# Designing a minibinder for bacterial glutathione peroxidase

The target is a bacterial glutathione peroxidase.

Target sequence: MTIFAVDIHALSGGPAEMDRYRGHVVLVVNVASRCGLTPQYAGLQRLADTYADRGLVVLGVPCNQFASQEPGSAAEIEEFCQASYGVTFPLTEKVDVNGPGRHPLYRALVGDGPDIQWNFEKFVVGPDGAVAARFAPQTDPQDEELVAVIEKLLPSGHPATAPDRTEDGPLSRG

Starting binder sequence: GKRKMIMGYSPYPKAGKKEPMLEVEVEAPPEVADKISKIQEKVDFKDEKKLKRTIREIEKLAKKNGVKAKVSVKTVKMQ

Every structure and every effect on binding described here is a computed prediction, presumably a reasonable guess but never a measurement.

## Helix 1, strand 1 and the adjoining loop

Does Glu41→Ile, in the binder's helix 1, weaken or strengthen predicted binding? It weakens it greatly. Glu41 rests against the target's Leu37, whereas the isoleucine variant cannot be placed reliably on the target. A hydrophobic residue seems a natural partner for leucine, but isoleucine branches close to the backbone and may lack the reach and flexibility this spot needs.

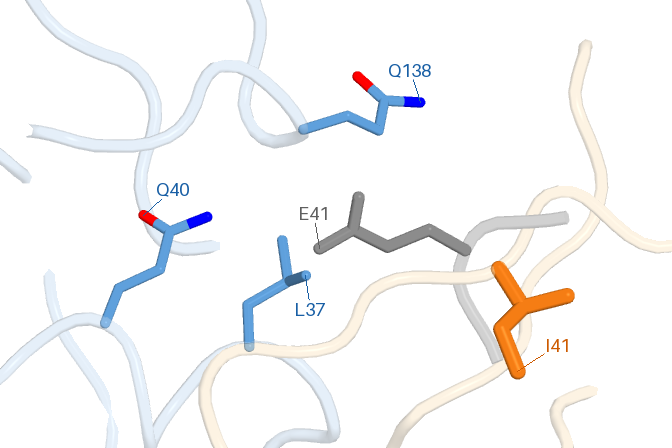
Glu41→Ile laid onto the earlier design's pose, with the old side chain in gray, the new one in orange and the target's Leu37, Gln40 and Gln138 in blue. Dashes in these pictures mark polar contacts in a single prediction; only those that persist from model to model count as bonds in the text.

If I introduce Tyr9→Arg in the binder's strand 1, does predicted binding go down? Yes, it drops sharply. Tyr9 lies against the target's Leu37, Trp118 and Gln138, and hydrogen-bonds to that glutamine. With arginine, no convincing complex emerges. A flexible, charged side chain is probably a poor substitute for an aromatic ring on this largely nonpolar patch.

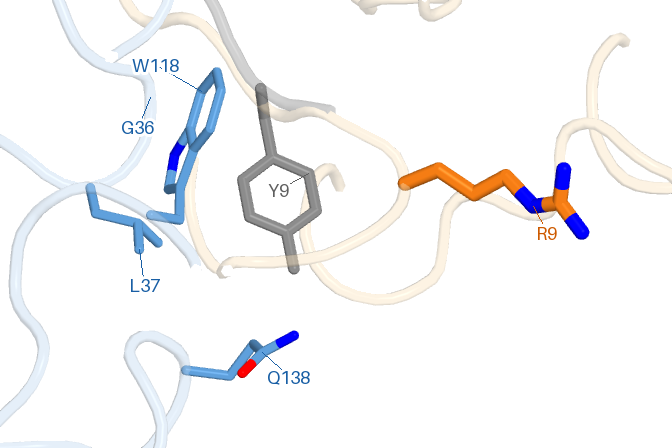
Tyr9→Arg laid onto the earlier pose, beside the target's Gly36, Leu37, Trp118 and Gln138.

Would you expect Glu41→His to destabilise the binder–target complex? Yes, the complex is likely destabilised. Glutamate's contact with the target's Leu37 gives way to an uncertain binding position. The predicted loss is smaller than with isoleucine, but a rigid ring may also struggle to follow the path of a slender side chain.

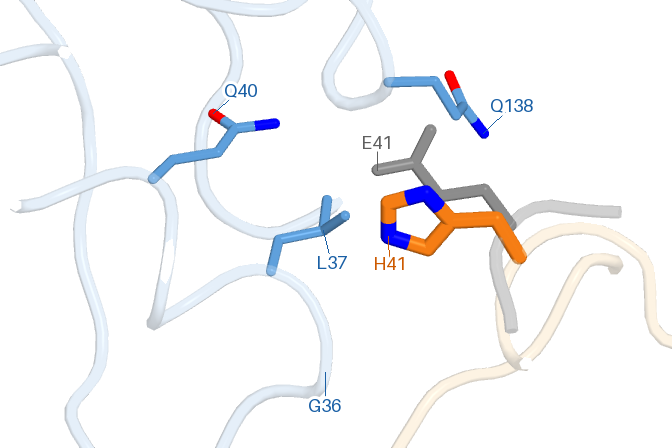
Glu41→His with the target's Gly36, Leu37, Gln40 and Gln138.

Is Met7→Ile, in the binder's strand 1, predicted to weaken or strengthen binding? To weaken it, and by a lot. Met7 covers the target's Cys35, Gly36 and Pro39, while the variant has no dependable placement. Both residues are hydrophobic and similar in size, which suggests that shape matters: methionine can bend along a surface where isoleucine cannot.

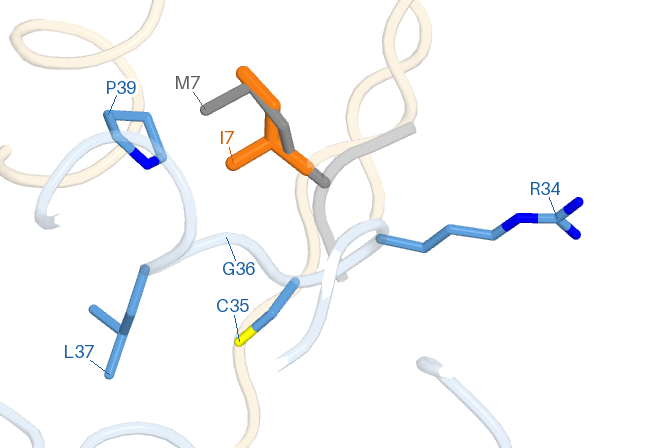
Met7→Ile laid onto the earlier pose, with the target's Arg34, Cys35, Gly36, Leu37 and Pro39.

So if I introduce Pro13→Gln, in the loop after the binder's strand 1, does binding go down? Yes, it is predicted to drop. Pro13 sits against the target's Gln117 and Trp118, and with glutamine the docking becomes uncertain. Proline stacks well on aromatic rings and stiffens loops, so the mutation may cost both packing and a preformed shape.

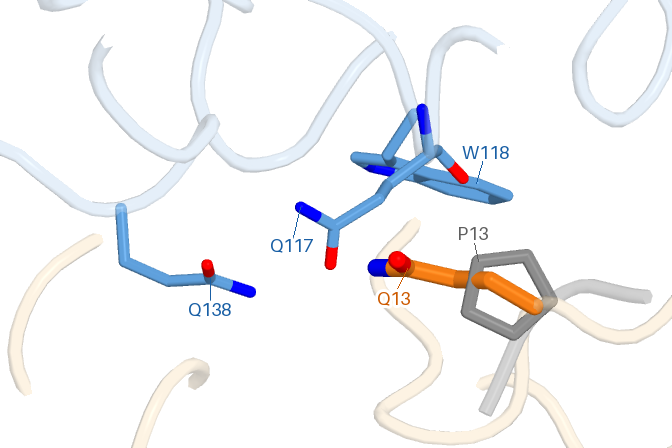
Pro13→Gln with the target's Gln117, Trp118 and Gln138.

Would you expect Gly8→Leu, in the binder's strand 1, to destabilise the complex? Yes, it likely does, so the starting design remains the current lead. Gly8's backbone hydrogen-bonds to the backbones of the target's Arg34 and Gly36, and also to its Gln69. The leucine variant has no clear bound arrangement. Having no side chain probably lets glycine approach closely enough to make these bonds.

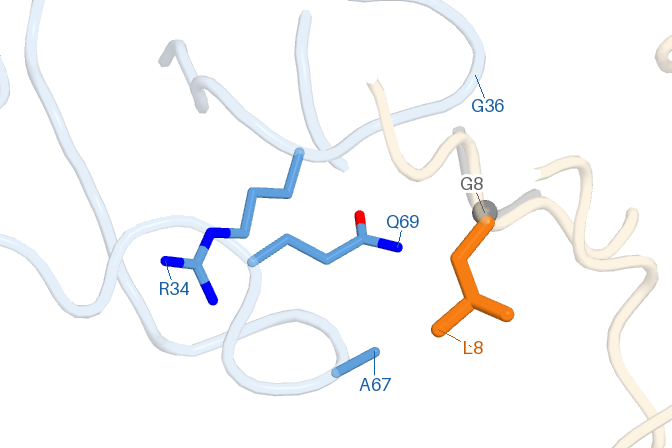
Gly8→Leu with the target's Arg34, Gly36, Ala67 and Gln69.

Does Glu41→Met in the binder weaken or strengthen predicted binding? It strengthens it, and this variant becomes the current lead. Met41 keeps the contact with the target's Leu37 and also reaches its Gln138, although the binder's Tyr9 stops packing against that glutamine. Taken with the isoleucine and histidine rounds, this suggests that the position suits a long, flexible side chain, preferably a nonpolar one.

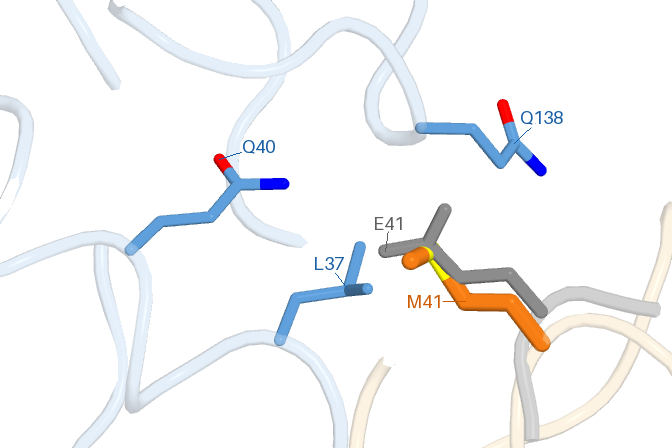
Glu41→Met with the target's Leu37, Gln40 and Gln138.

## The C-terminal tail and the middle of strand 1

If I introduce Gln79→Tyr at the binder's C-terminus, does predicted binding go down? No, it goes up, and Tyr79 joins Met41 in the current lead. Gln79 simply leans on the target's Gln65. Tyrosine keeps that contact, adds a backbone-to-backbone hydrogen bond there, and both touches and hydrogen-bonds to the target's Asn98. A broad ring with a polar tip plausibly anchors the tail better among these loops.

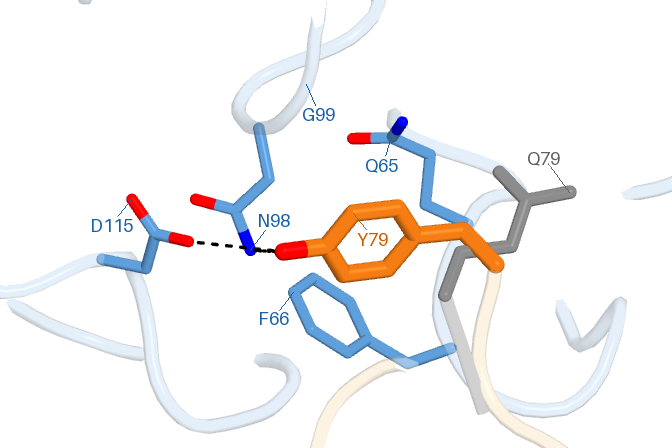
Gln79→Tyr with the target's Gln65, Phe66, Asn98, Gly99 and Asp115.

Would you expect Ile6→Val, in the binder's strand 1, to destabilise the complex? No, its stability likely stays about the same, and the mutation is not kept. Ile6 presses against the target's Arg34, while the shorter valine only grazes Ser33, Arg34 and Cys35. That packing appears to contribute little.

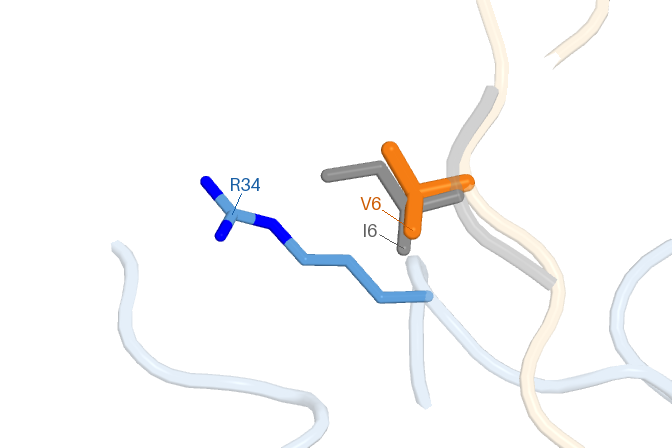
Ile6→Val with the target's Arg34.

Does Met78→Trp, in the binder's tail, weaken or strengthen modelled binding? It weakens it greatly. Met78 contacts the target's Ala67 and Trp118. Tryptophan keeps Trp118 but trades Ala67 for Phe66, and the binder's Ile6 loses its packing against the target's Arg34. The bulky ring may shift the binder's seating, though these contacts alone do not explain so large a loss.

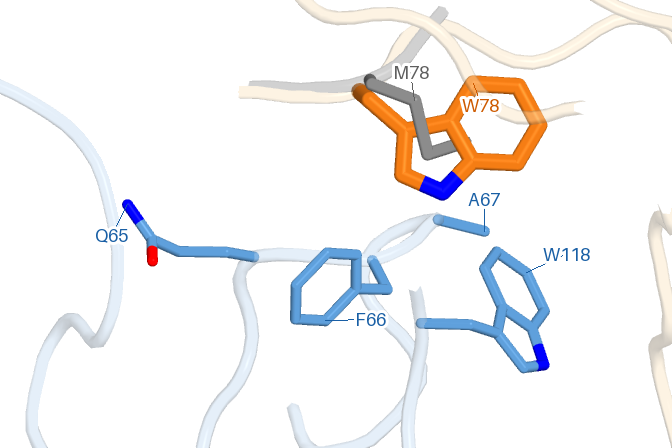
Met78→Trp with the target's Gln65, Phe66, Ala67 and Trp118.

So if I introduce Met7→Val in the binder, does predicted binding go down? Yes, it falls steeply. In the current lead, Met7 lies over the target's Gly36 and Pro39, and with valine the binder finds no reliable position. Valine branches next to the backbone as isoleucine does, supporting the idea that this site needs methionine's reach and pliability.

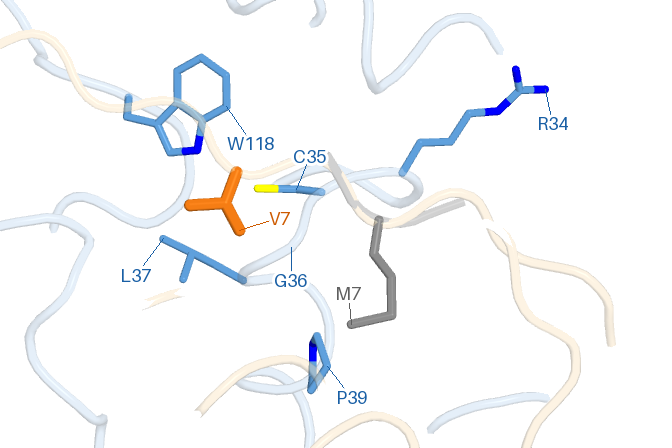
Met7→Val laid onto the earlier pose, with target residues including Cys35, Gly36, Pro39 and Trp118.

## Around the target's Phe80 and Tyr85

Would you expect Ala33→Val, in the binder's helix 1, to destabilise the complex? No, the complex is likely stabilised, and Val33 is carried forward with Met41 and Tyr79. Alanine and valine alike only brush the target's Pro39 and Tyr85, so the contact changes lie elsewhere. The binder's Arg3 gains a hydrogen bond to the backbone of the target's Ser84 and packs against its Tyr85. The binder's Met5 meets the target's Phe80, while its Ile6 loses packing with the target's Arg34. The benefit may be indirect, with the larger side chain adjusting how strand 1 meets this target helix.

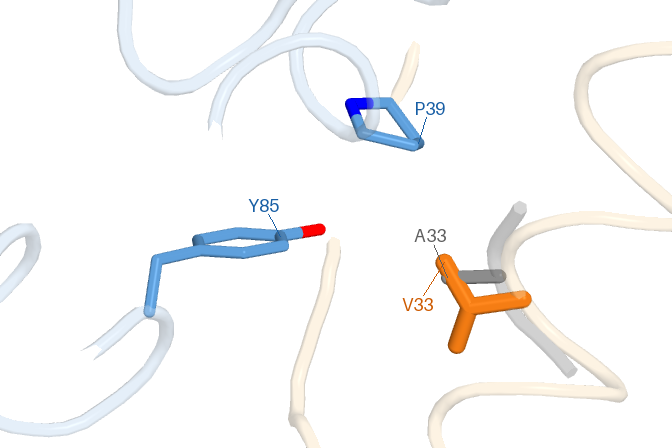
Ala33→Val with the target's Pro39 and Tyr85.

Does Lys4→Pro, early in the binder's strand 1, weaken or strengthen predicted binding? It weakens it. Lys4 hardly reaches the target's Phe80, and proline makes no lasting contact. Next door, however, the binder's Arg3 leaves the target's Ser84 and Tyr85 for a salt bridge with Glu79. Proline restricts the backbone and lacks an amide hydrogen, so it may distort the strand in a way the salt bridge cannot offset.

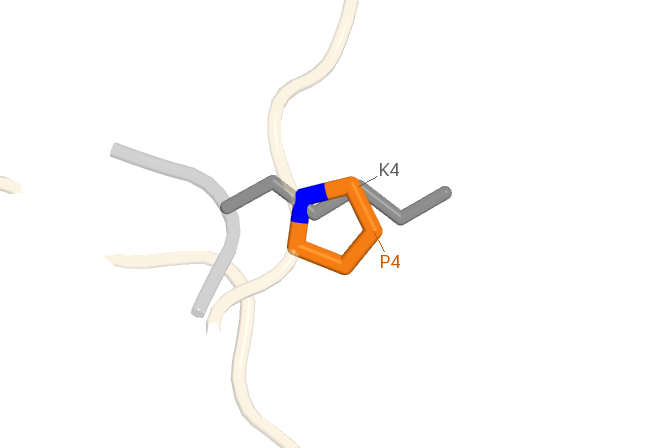
Lys4→Pro, with no target residue near enough to be drawn.

## Along the tail and strand 1

If I introduce Tyr79→Val in the binder's tail, does binding go down? Yes, it is expected to drop. In the current lead, Tyr79 is modelled against the target's Gln65 and Phe66, without the hydrogen bonds seen earlier. Valine only skims Gln65 and is probably too short to cover this surface.

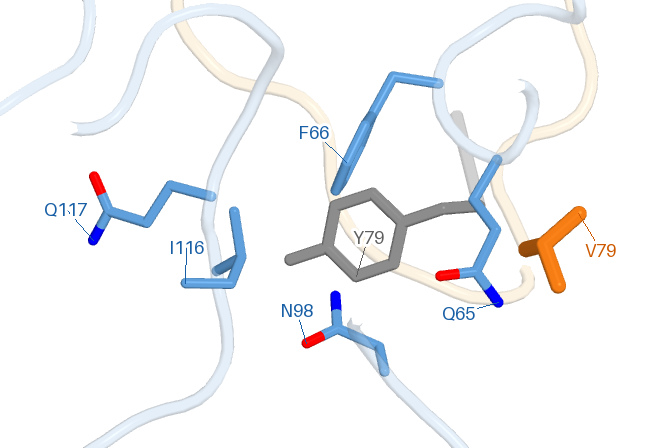
Tyr79→Val with the target's Gln65, Phe66, Asn98, Ile116 and Gln117.

Would you expect Tyr9→Arg to destabilise the complex now that the binder carries Val33, Met41 and Tyr79? Yes, the complex is likely destabilised, and severely. Tyr9 here touches the target's Leu37 and hydrogen-bonds to its Gln138, while arginine again leaves the binder without a trustworthy placement. Gains elsewhere do not seem to make this tyrosine dispensable.

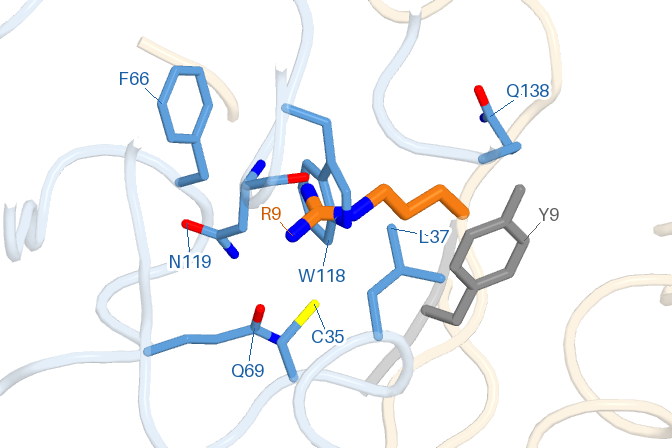
Tyr9→Arg laid onto the earlier pose, with target residues including Leu37, Trp118 and Gln138.

Does Lys4→Phe in the binder weaken or strengthen predicted binding? Neither; it holds about steady, and the current lead keeps its lysine. Lys4 has only a glancing contact with the target's Phe80, and phenylalanine finds no consistent partner. Tolerance of such a different side chain suggests that proline's effect here comes through the backbone.

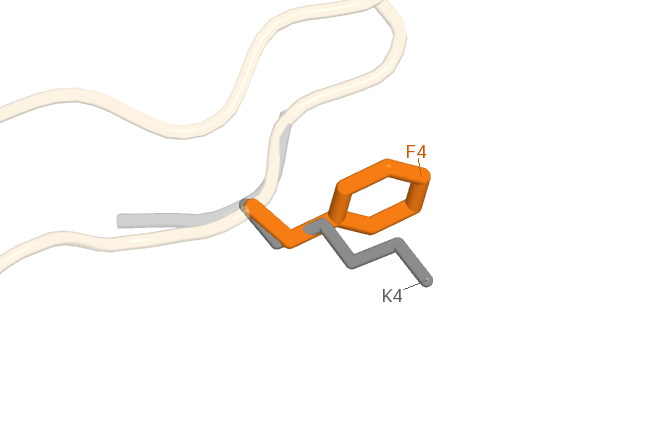
Lys4→Phe, with no target residue near enough to be drawn.

## The whole interface

The best design combines Ala33→Val, Glu41→Met and Gln79→Tyr. It is predicted to bind far better than the starting design, and its interface is modelled with confidence.

Final binder sequence: GKRKMIMGYSPYPKAGKKEPMLEVEVEAPPEVVDKISKIQMKVDFKDEKKLKRTIREIEKLAKKNGVKAKVSVKTVKMY

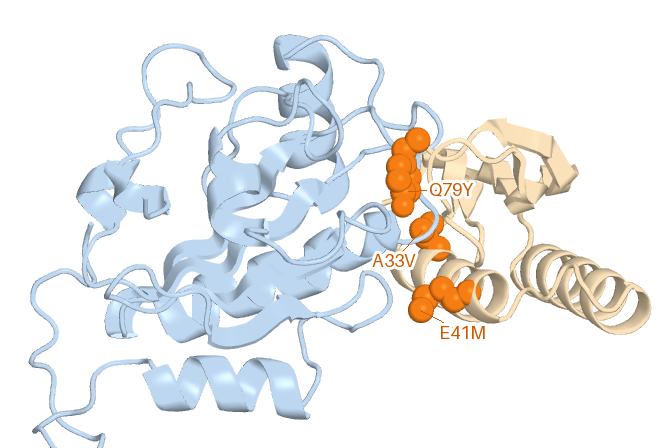
The final complex, with the target in pale blue, the binder in pale orange and the side chains that differ from the start as orange spheres.

The predictions favor a binder that lays strand 1 closely along the target's stretch from Arg34 to Pro39. That calls for a flexible methionine at binder position 7, glycine at 8 for close backbone hydrogen bonds, and tyrosine at 9 to meet the target's Leu37 and Gln138. In helix 1, a long, unbranched, nonpolar side chain at 41 meets the same pair. The binder's Ser37, untested here, hydrogen-bonds to the backbone of the target's Gly36.

Around this core, the predictions favor the binder's Pro13 and Met78 against the target's Trp118, and a broad tyrosine ring at 79 against the target's Gln65 and Phe66. Valine at binder position 33 appears to help Arg3 and Met5 engage the target helix bearing Phe80 and Tyr85.

There is some freedom at binder positions 4 and 6, which accept phenylalanine and valine respectively. The predictions argue against proline at 4, side chains branched near the backbone at 7 or 41, bulk at 8, arginine at 9, glutamine at 13, histidine at 41, tryptophan at 78, and a short side chain such as valine at 79.